Antibody recognition of an AraC family ligand binding domain

An aspartate held between two antibody arginines is the most distinctive residue of this site. It ends a run of three acidic residues, beside a hydrophobic loop, on an AraC family ligand binding domain-containing protein from Alcaligenaceae. The binder is an antibody Fv. All structures and outcomes here come from computation, and none from experiment.

Target sequence: MNDLTMLPRHLTVVLDEDVLSVPARPEASTGRLETQMFLASGADGENTAMKAHYGAGVWSQWHSHPLGQILYILSGVCRVQREGGGVFYARAGDVVWLAPDETHRHGADEGGPMSYLSIQGVLGGEHALWAGQRCGTSRGAGPS

Starting antibody: VH: EVQLVESGGGLVQPGGSLRLSCAASGFTRDRITISWVRQAPGKGLEWVSVITLLGQKLYADSVKGRFTISRHNSKNTLYLQMNSLRAEDTAVYYCARIGKDDTVWGQGTTVTVSS VL: DIVMTQSPSFLSASVGDRVTITCRASQGLYDFLAWYQQKPGKAPKLLIYAASSLQSGVPSRFSGSGSGTEFTLTISSLQPEDFATYYCQQLYDPYKMTFGQGTKLEIK

Predicted starting complex, target first:
Amino acid sequence: MNDLTMLPRHLTVVLDEDVLSVPARPEASTGRLETQMFLASGADGENTAMKAHYGAGVWSQWHSHPLGQILYILSGVCRVQREGGGVFYARAGDVVWLAPDETHRHGADEGGPMSYLSIQGVLGGEHALWAGQRCGTSRGAGPS
Amino acid sequence: EVQLVESGGGLVQPGGSLRLSCAASGFTRDRITISWVRQAPGKGLEWVSVITLLGQKLYADSVKGRFTISRHNSKNTLYLQMNSLRAEDTAVYYCARIGKDDTVWGQGTTVTVSS
Amino acid sequence: DIVMTQSPSFLSASVGDRVTITCRASQGLYDFLAWYQQKPGKAPKLLIYAASSLQSGVPSRFSGSGSGTEFTLTISSLQPEDFATYYCQQLYDPYKMTFGQGTKLEIK
Repeated sequence: MNDLTMLPRHLTVVLDEDVLSVPARPEASTGRLETQMFLASGADGENTAMKAHYGAGVWSQWHSHPLGQILYILSGVCRVQREGGGVFYARAGDVVWLAPDETHRHGADEGGPMSYLSIQGVLGGEHALWAGQRCGTSRGAGPS
Repeated sequence: EVQLVESGGGLVQPGGSLRLSCAASGFTRDRITISWVRQAPGKGLEWVSVITLLGQKLYADSVKGRFTISRHNSKNTLYLQMNSLRAEDTAVYYCARIGKDDTVWGQGTTVTVSS
Repeated sequence: DIVMTQSPSFLSASVGDRVTITCRASQGLYDFLAWYQQKPGKAPKLLIYAASSLQSGVPSRFSGSGSGTEFTLTISSLQPEDFATYYCQQLYDPYKMTFGQGTKLEIK
């Protein structure tokens, strides 16, 4: 029927108050992480947009984005780290760019919660590739 | 002030069809999440279906394949198309807008499935 | 699927009583739980969201507590208008609204 989600074809306003906050899967983080999906798509080349809300000191698990990811920090202090690299910090008003296929994690600083807006593109029907997401499938793990 | 009004309920024979409407007012946008919840006489609340603000449609196992939720593209109206109705579908049907911190309910419309 | 178990199913009480209704979830919900009141012939009315946050216009004699798998609705001094059926609802998976079976509160 209507299985493929695509972005709206016309100007669309999505109000924060209309977007439910959904707890992330437990394997996606080290603690409480909630997301609000503002724009979703399964169509290659389209952007997705979501807010993420991290409890103090909580990290996402390691993951990557096939077309990269932009983070705009809304509140708190964000910690971000690419695989093999050091930790960088961003605060409200700062922007983080994560390159295509770059394995990374991000989270809240120990001092308090953190929220960001993220924008990431779709490729191969996916905007993100999570190591934990693939571990639970019945068909064996694919490449990260 | 957001308001929801259900309509389209009535008496229908088993195997018949009926379409319920949920008219929303007080919204200036069409991207909201609406659920249908029903309550059989003397029974509790049972979730039936949802259409999310992202267009995803979900159904309770008891109605999958028989009910279809949809959205009128031009207006603040959502529909529940009910086919192959059974006696156990007899209930008051409510629509509810589900937001970040609140849920707004309509007053319900009664569906009776009886010979 | 998340299963919500509510107790007691039936409660008889007098005006002025303190009453407690309990709701247990089959998995942790953090604080994603709501309480509703429903009177015969009426739509459910939201009382408590986020386990303990009082909805606007709801009297302060209603309170919610709990997190994780166990939650409680308390009415501190029962009033005549409080005789109704009460439902808990998990909001952890908000698209599949799952309700407890209800607690009918009647005048003794």

Numbering runs sequentially along each chain, without an antibody scheme. Antibody residues are marked VH or VL.

At the start, VH R29 and VH R97 form salt bridges with that aspartate, target D18. VH R29 also pairs with target E17, and VH K100 with target D16. Nonpolar and aromatic side chains, mostly from VL, cover target L20, V22 and P23. Each step makes one or more swaps in the parent sequence, the best design up to that point, and is judged against it.

1. The first step combines VH L54->Y, VL Y92->F and VL Y95->R. The leucine lies against target M37, L39 and A40, while the tyrosines touch target P23 and L20, respectively. The modelled interaction gets much weaker, and the parent sequence stays. VH Y54 gains a hydrogen bond to the target M37 backbone and VL F92 keeps its contact, but VL R95 hardly reaches target L20, which also loses VH I98. Uncovering this leucine may be the main cost, though the swaps are not tested separately.

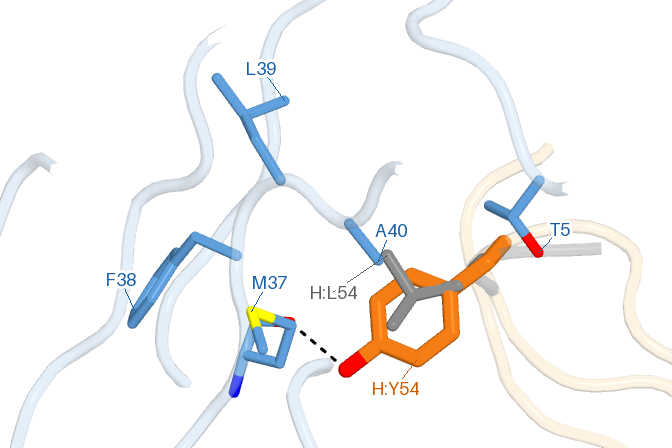
VH L54->Y near target M37, L39 and A40, with the old side chain gray, the new one orange and target residues blue. Throughout, dashed lines are the polar contacts of just the one model drawn; the text follows the consensus of the predictions, so the two can differ.

2. VH L53->N comes with VH K57->I. The leucine rests on target V19, and the lysine has no steady partner. This pair makes the modelled interaction stronger and enters the parent sequence. VH N53 hydrogen-bonds to the backbone of target M37, while VH I57 only grazes target N2. Elsewhere, VH I32, Q56 and K100 gain packing against target D18, L4 and D16, respectively. A short amide plausibly suits the exposed backbone of the target strand, although either swap could contribute.

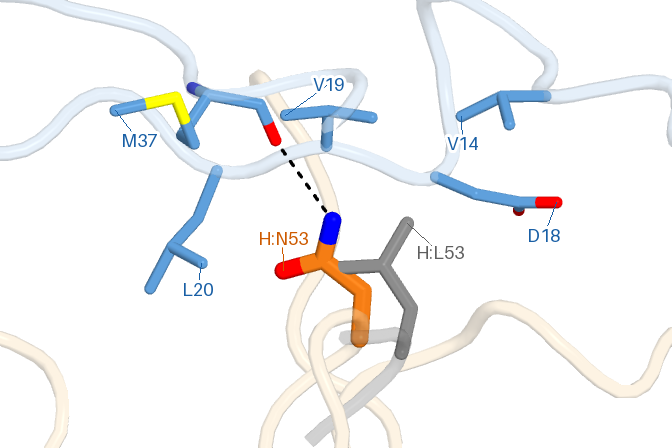
VH L53->N beside target V19 and M37.

3. VL D31->K, VL L91->F and VL Y95->N replace a salt bridge partner of target R32, a marginal neighbour of target P23 and a ring covering target L20 and V22. The modelled interaction becomes far weaker, and the swaps are dropped. No reliable binding arrangement emerges. Lysine facing arginine could be repulsive, and asparagine offers the hydrophobic loop little surface.

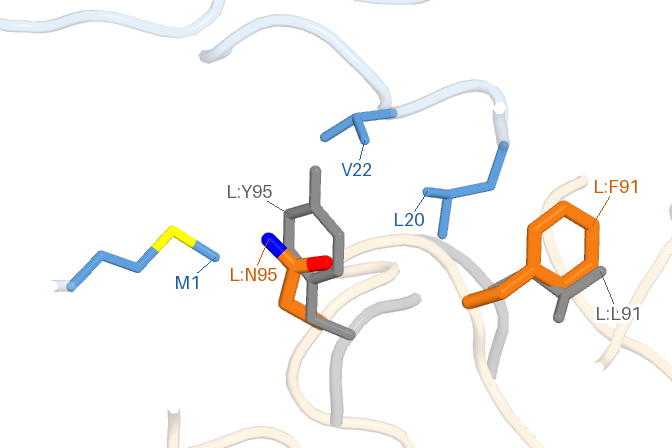
VL Y95->N and VL L91->F, overlaid on the earlier pose, with target M1, L20 and V22.

4. VH R31->Y changes a residue lying along target T12 and V14. The strength of the modelled interaction is about the same, so arginine stays. Tyrosine keeps both contacts and reaches target P8, while VH Q56 loses target L4. The gain and loss may offset each other.

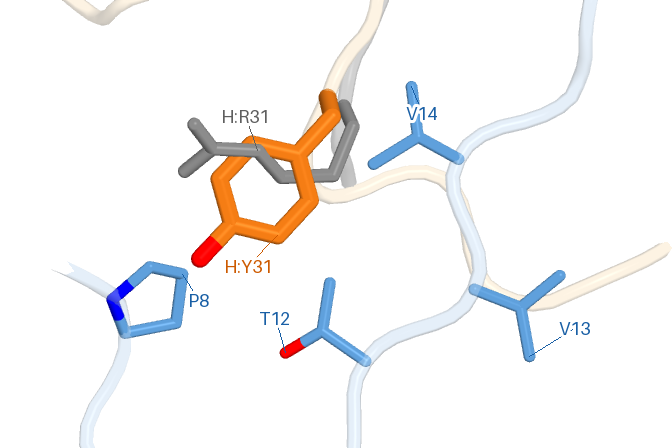
VH R31->Y near target P8, T12 and V14.

5. VH T33->K and VH G99->L enlarge two residues that skim target D18 and L20, with the glycine also near target E17. A much weaker modelled interaction follows, and neither swap is kept. The antibody cannot be placed with confidence. Crowding at the centre of the site is a reasonable guess, even though lysine complements the local charge.

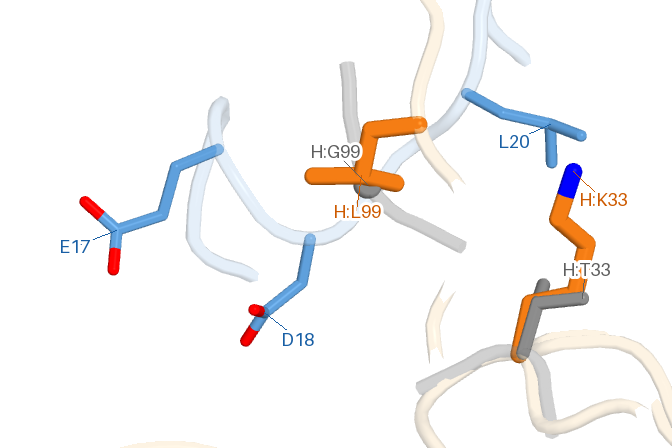
VH G99->L and VH T33->K, overlaid on the earlier pose, with target E17, D18 and L20.

6. VL Y92->L replaces a ring resting on target P23. The modelled interaction gets stronger, and leucine joins the parent sequence. It touches the same proline, so the contacts do not explain the gain. An aliphatic side chain can evidently serve on this nonpolar surface.

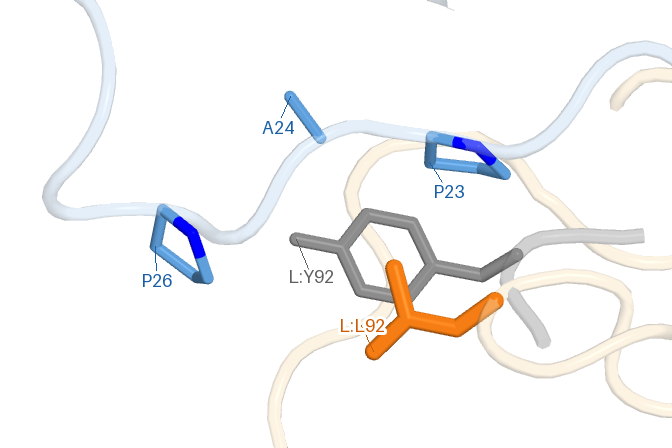
VL Y92->L beside target P23, A24 and P26.

7. VH R31->Q removes the charge from the residue over target T12 and V14. This leaves the modelled interaction essentially unchanged, and the parent sequence stands. Glutamine makes the same contacts, suggesting that packing matters more than charge here.

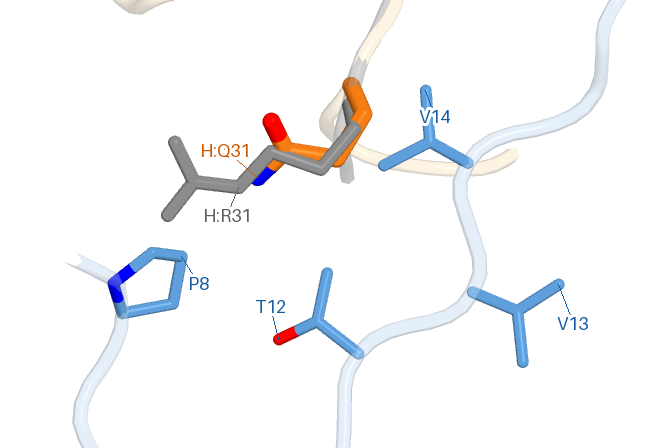
VH R31->Q with target T12 and V14.

8. VH I32->P alters a residue that leans on target D18. The modelled interaction weakens sharply, so isoleucine remains. Proline scarcely meets the aspartate, and VH R29 loses its salt bridge to target E17 along with its packing against target L15 and D18. Proline restricts the backbone and lacks an amide hydrogen, so it probably reshapes the loop that presents the arginine.

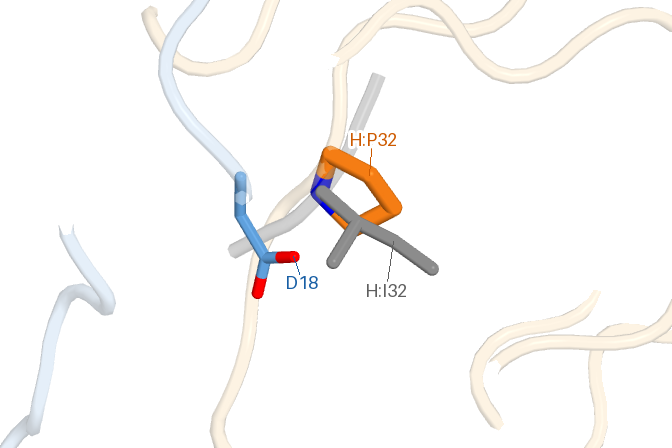
VH I32->P next to target D18.

9. VH R29->D is made with VL L91->Y and VL Y95->H. The arginine pairs with target E17 and D18 and touches target L15, the leucine brushes target P23, and the tyrosine covers target L20 and V22. Together the swaps make the modelled interaction much weaker and are discarded. There is no dependable model of the complex. Placing a carboxylate against two others is a likely cause, but the VL swaps may share the blame.

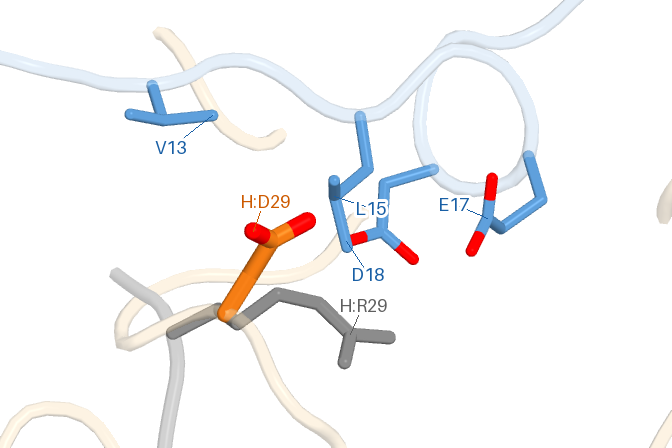
VH R29->D near target L15, E17 and D18.

10. This step joins VH R31->N, VH L58->G and VL L92->I. In that order, the old residues contact target T12 and V14, graze target N2 and rest on target P23. The modelled interaction is far weaker, and the parent sequence is retained. With the pose uncertain, contacts offer no explanation. Glycine might loosen the VH backbone, or isoleucine's branching might fit poorly against the proline.

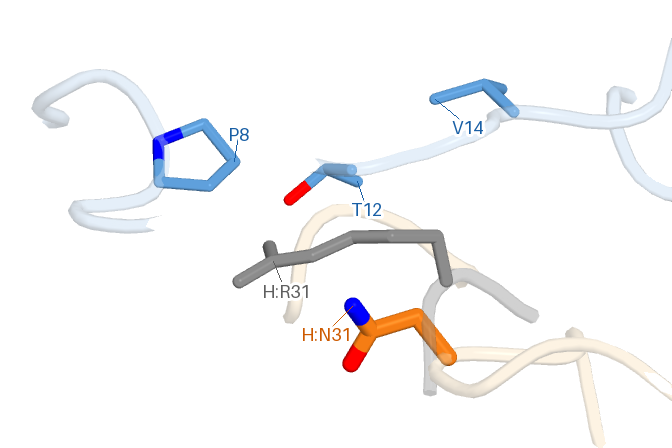
VH R31->N with target P8, T12 and V14.

11. VH I32->T, VL F32->L and VL Y95->W are tried together. The isoleucine touches target D18, the phenylalanine spans target P23, R32 and E34, and the tyrosine meets target L20 and V22. The modelled interaction weakens greatly, and none is carried forward. No trustworthy pose is found. Changing the size of three packing residues at once may spoil the shape match.

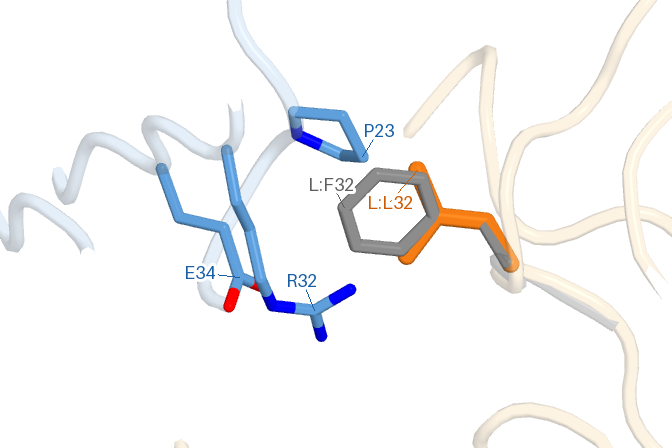
VL F32->L, overlaid on the earlier pose, with target P23, R32 and E34.

12. VH R31->V and VH L58->F change the residue along target T12 and V14 and the one just reaching target N2. The result is a much weaker modelled interaction, so both are set aside. The complex has no reliable predicted structure, and the modest contacts of the old residues do not account for so large a loss.

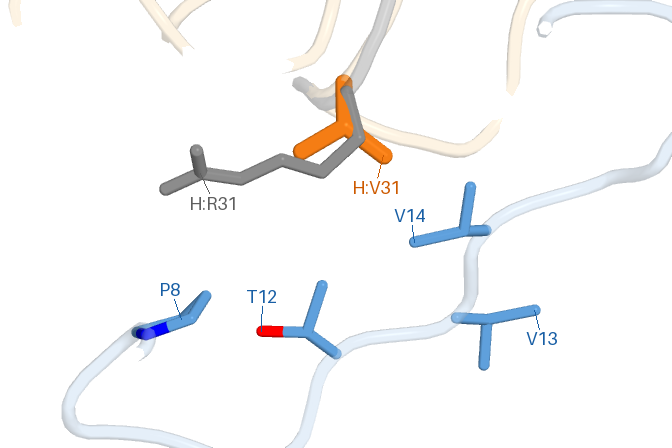
VH R31->V beside target T12, V13 and V14.

13. VH L54->F and VH I98->Q accompany the reversion VL L92->Y. In the parent sequence, VH L54 contacts target L4, M37, L39 and A40, VH I98 touches target L20, and VL L92 touches target P23. The modelled interaction gets stronger, and all three are adopted. VH F54 retains only target M37 and A40, while the other two keep their partners. VH T33 now lies against target L20, but VH Q56 and K100 lose target L4 and Q36, respectively. A better fit of the ring on the strand, or closer packing around target L20, could be responsible, though no single swap can be credited.

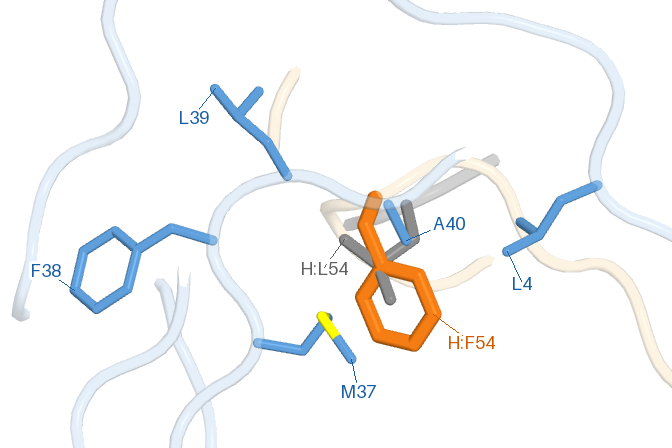
VH L54->F among target L4, M37, L39 and A40.

14. VH F54->M replaces the ring on target M37 and A40 with a flexible chain. The modelled interaction gets weaker, and phenylalanine stays. Methionine reaches the same residues, and VH K100 regains target Q36, so lost partners are not the explanation. The more rigid phenylalanine may give up less freedom on packing.

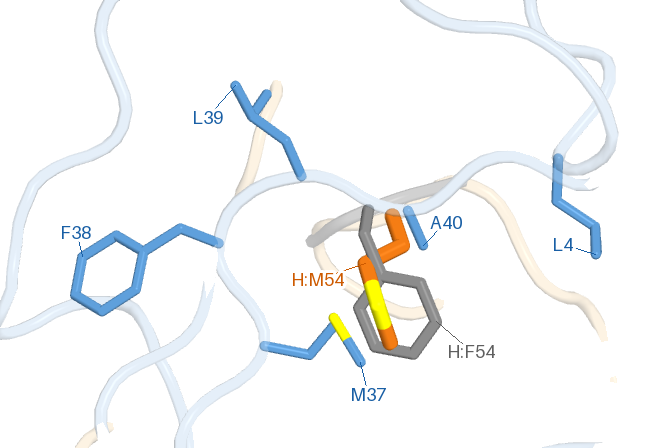
VH F54->M near target M37 and A40.

The best design is the parent sequence from step 13, with a modelled interaction far stronger than at the start. It carries VH L53->N, VH L54->F, VH K57->I and VH I98->Q, and its VL is back to the starting sequence.

Final antibody: VH: EVQLVESGGGLVQPGGSLRLSCAASGFTRDRITISWVRQAPGKGLEWVSVITNFGQILYADSVKGRFTISRHNSKNTLYLQMNSLRAEDTAVYYCARQGKDDTVWGQGTTVTVSS VL: DIVMTQSPSFLSASVGDRVTITCRASQGLYDFLAWYQQKPGKAPKLLIYAASSLQSGVPSRFSGSGSGTEFTLTISSLQPEDFATYYCQQLYDPYKMTFGQGTKLEIK

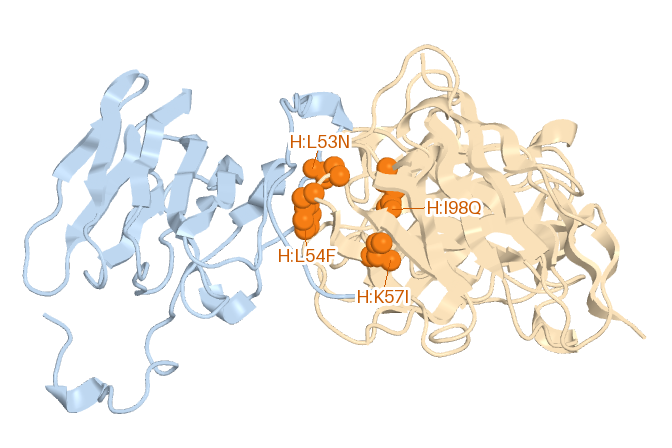
The final complex, with the target pale blue, the antibody pale orange and side chains that differ from the start as orange spheres.

The predictions favor a binder that meets target D16, E17 and D18 with positive side chains, here VH R29, R97 and K100, and target R32 with an acid, VL D31. The target loop bearing L20, V22 and P23 takes nonpolar cover from VL F32, P94 and Y95, along with tyrosine or leucine at VL 92, where leucine does better in the only direct comparison. Along the target strand, the favored designs offer an amide at VH 53 to the M37 backbone and a hydrophobic group at VH 54, with phenylalanine preferred to methionine. VH 31 accepts arginine, glutamine or tyrosine.

The clearest thing to avoid is proline at VH 32. Combined swaps also argue, less certainly, against reversing the charge of VH R29 or VL D31, enlarging VH T33 and G99, or replacing VL Y95.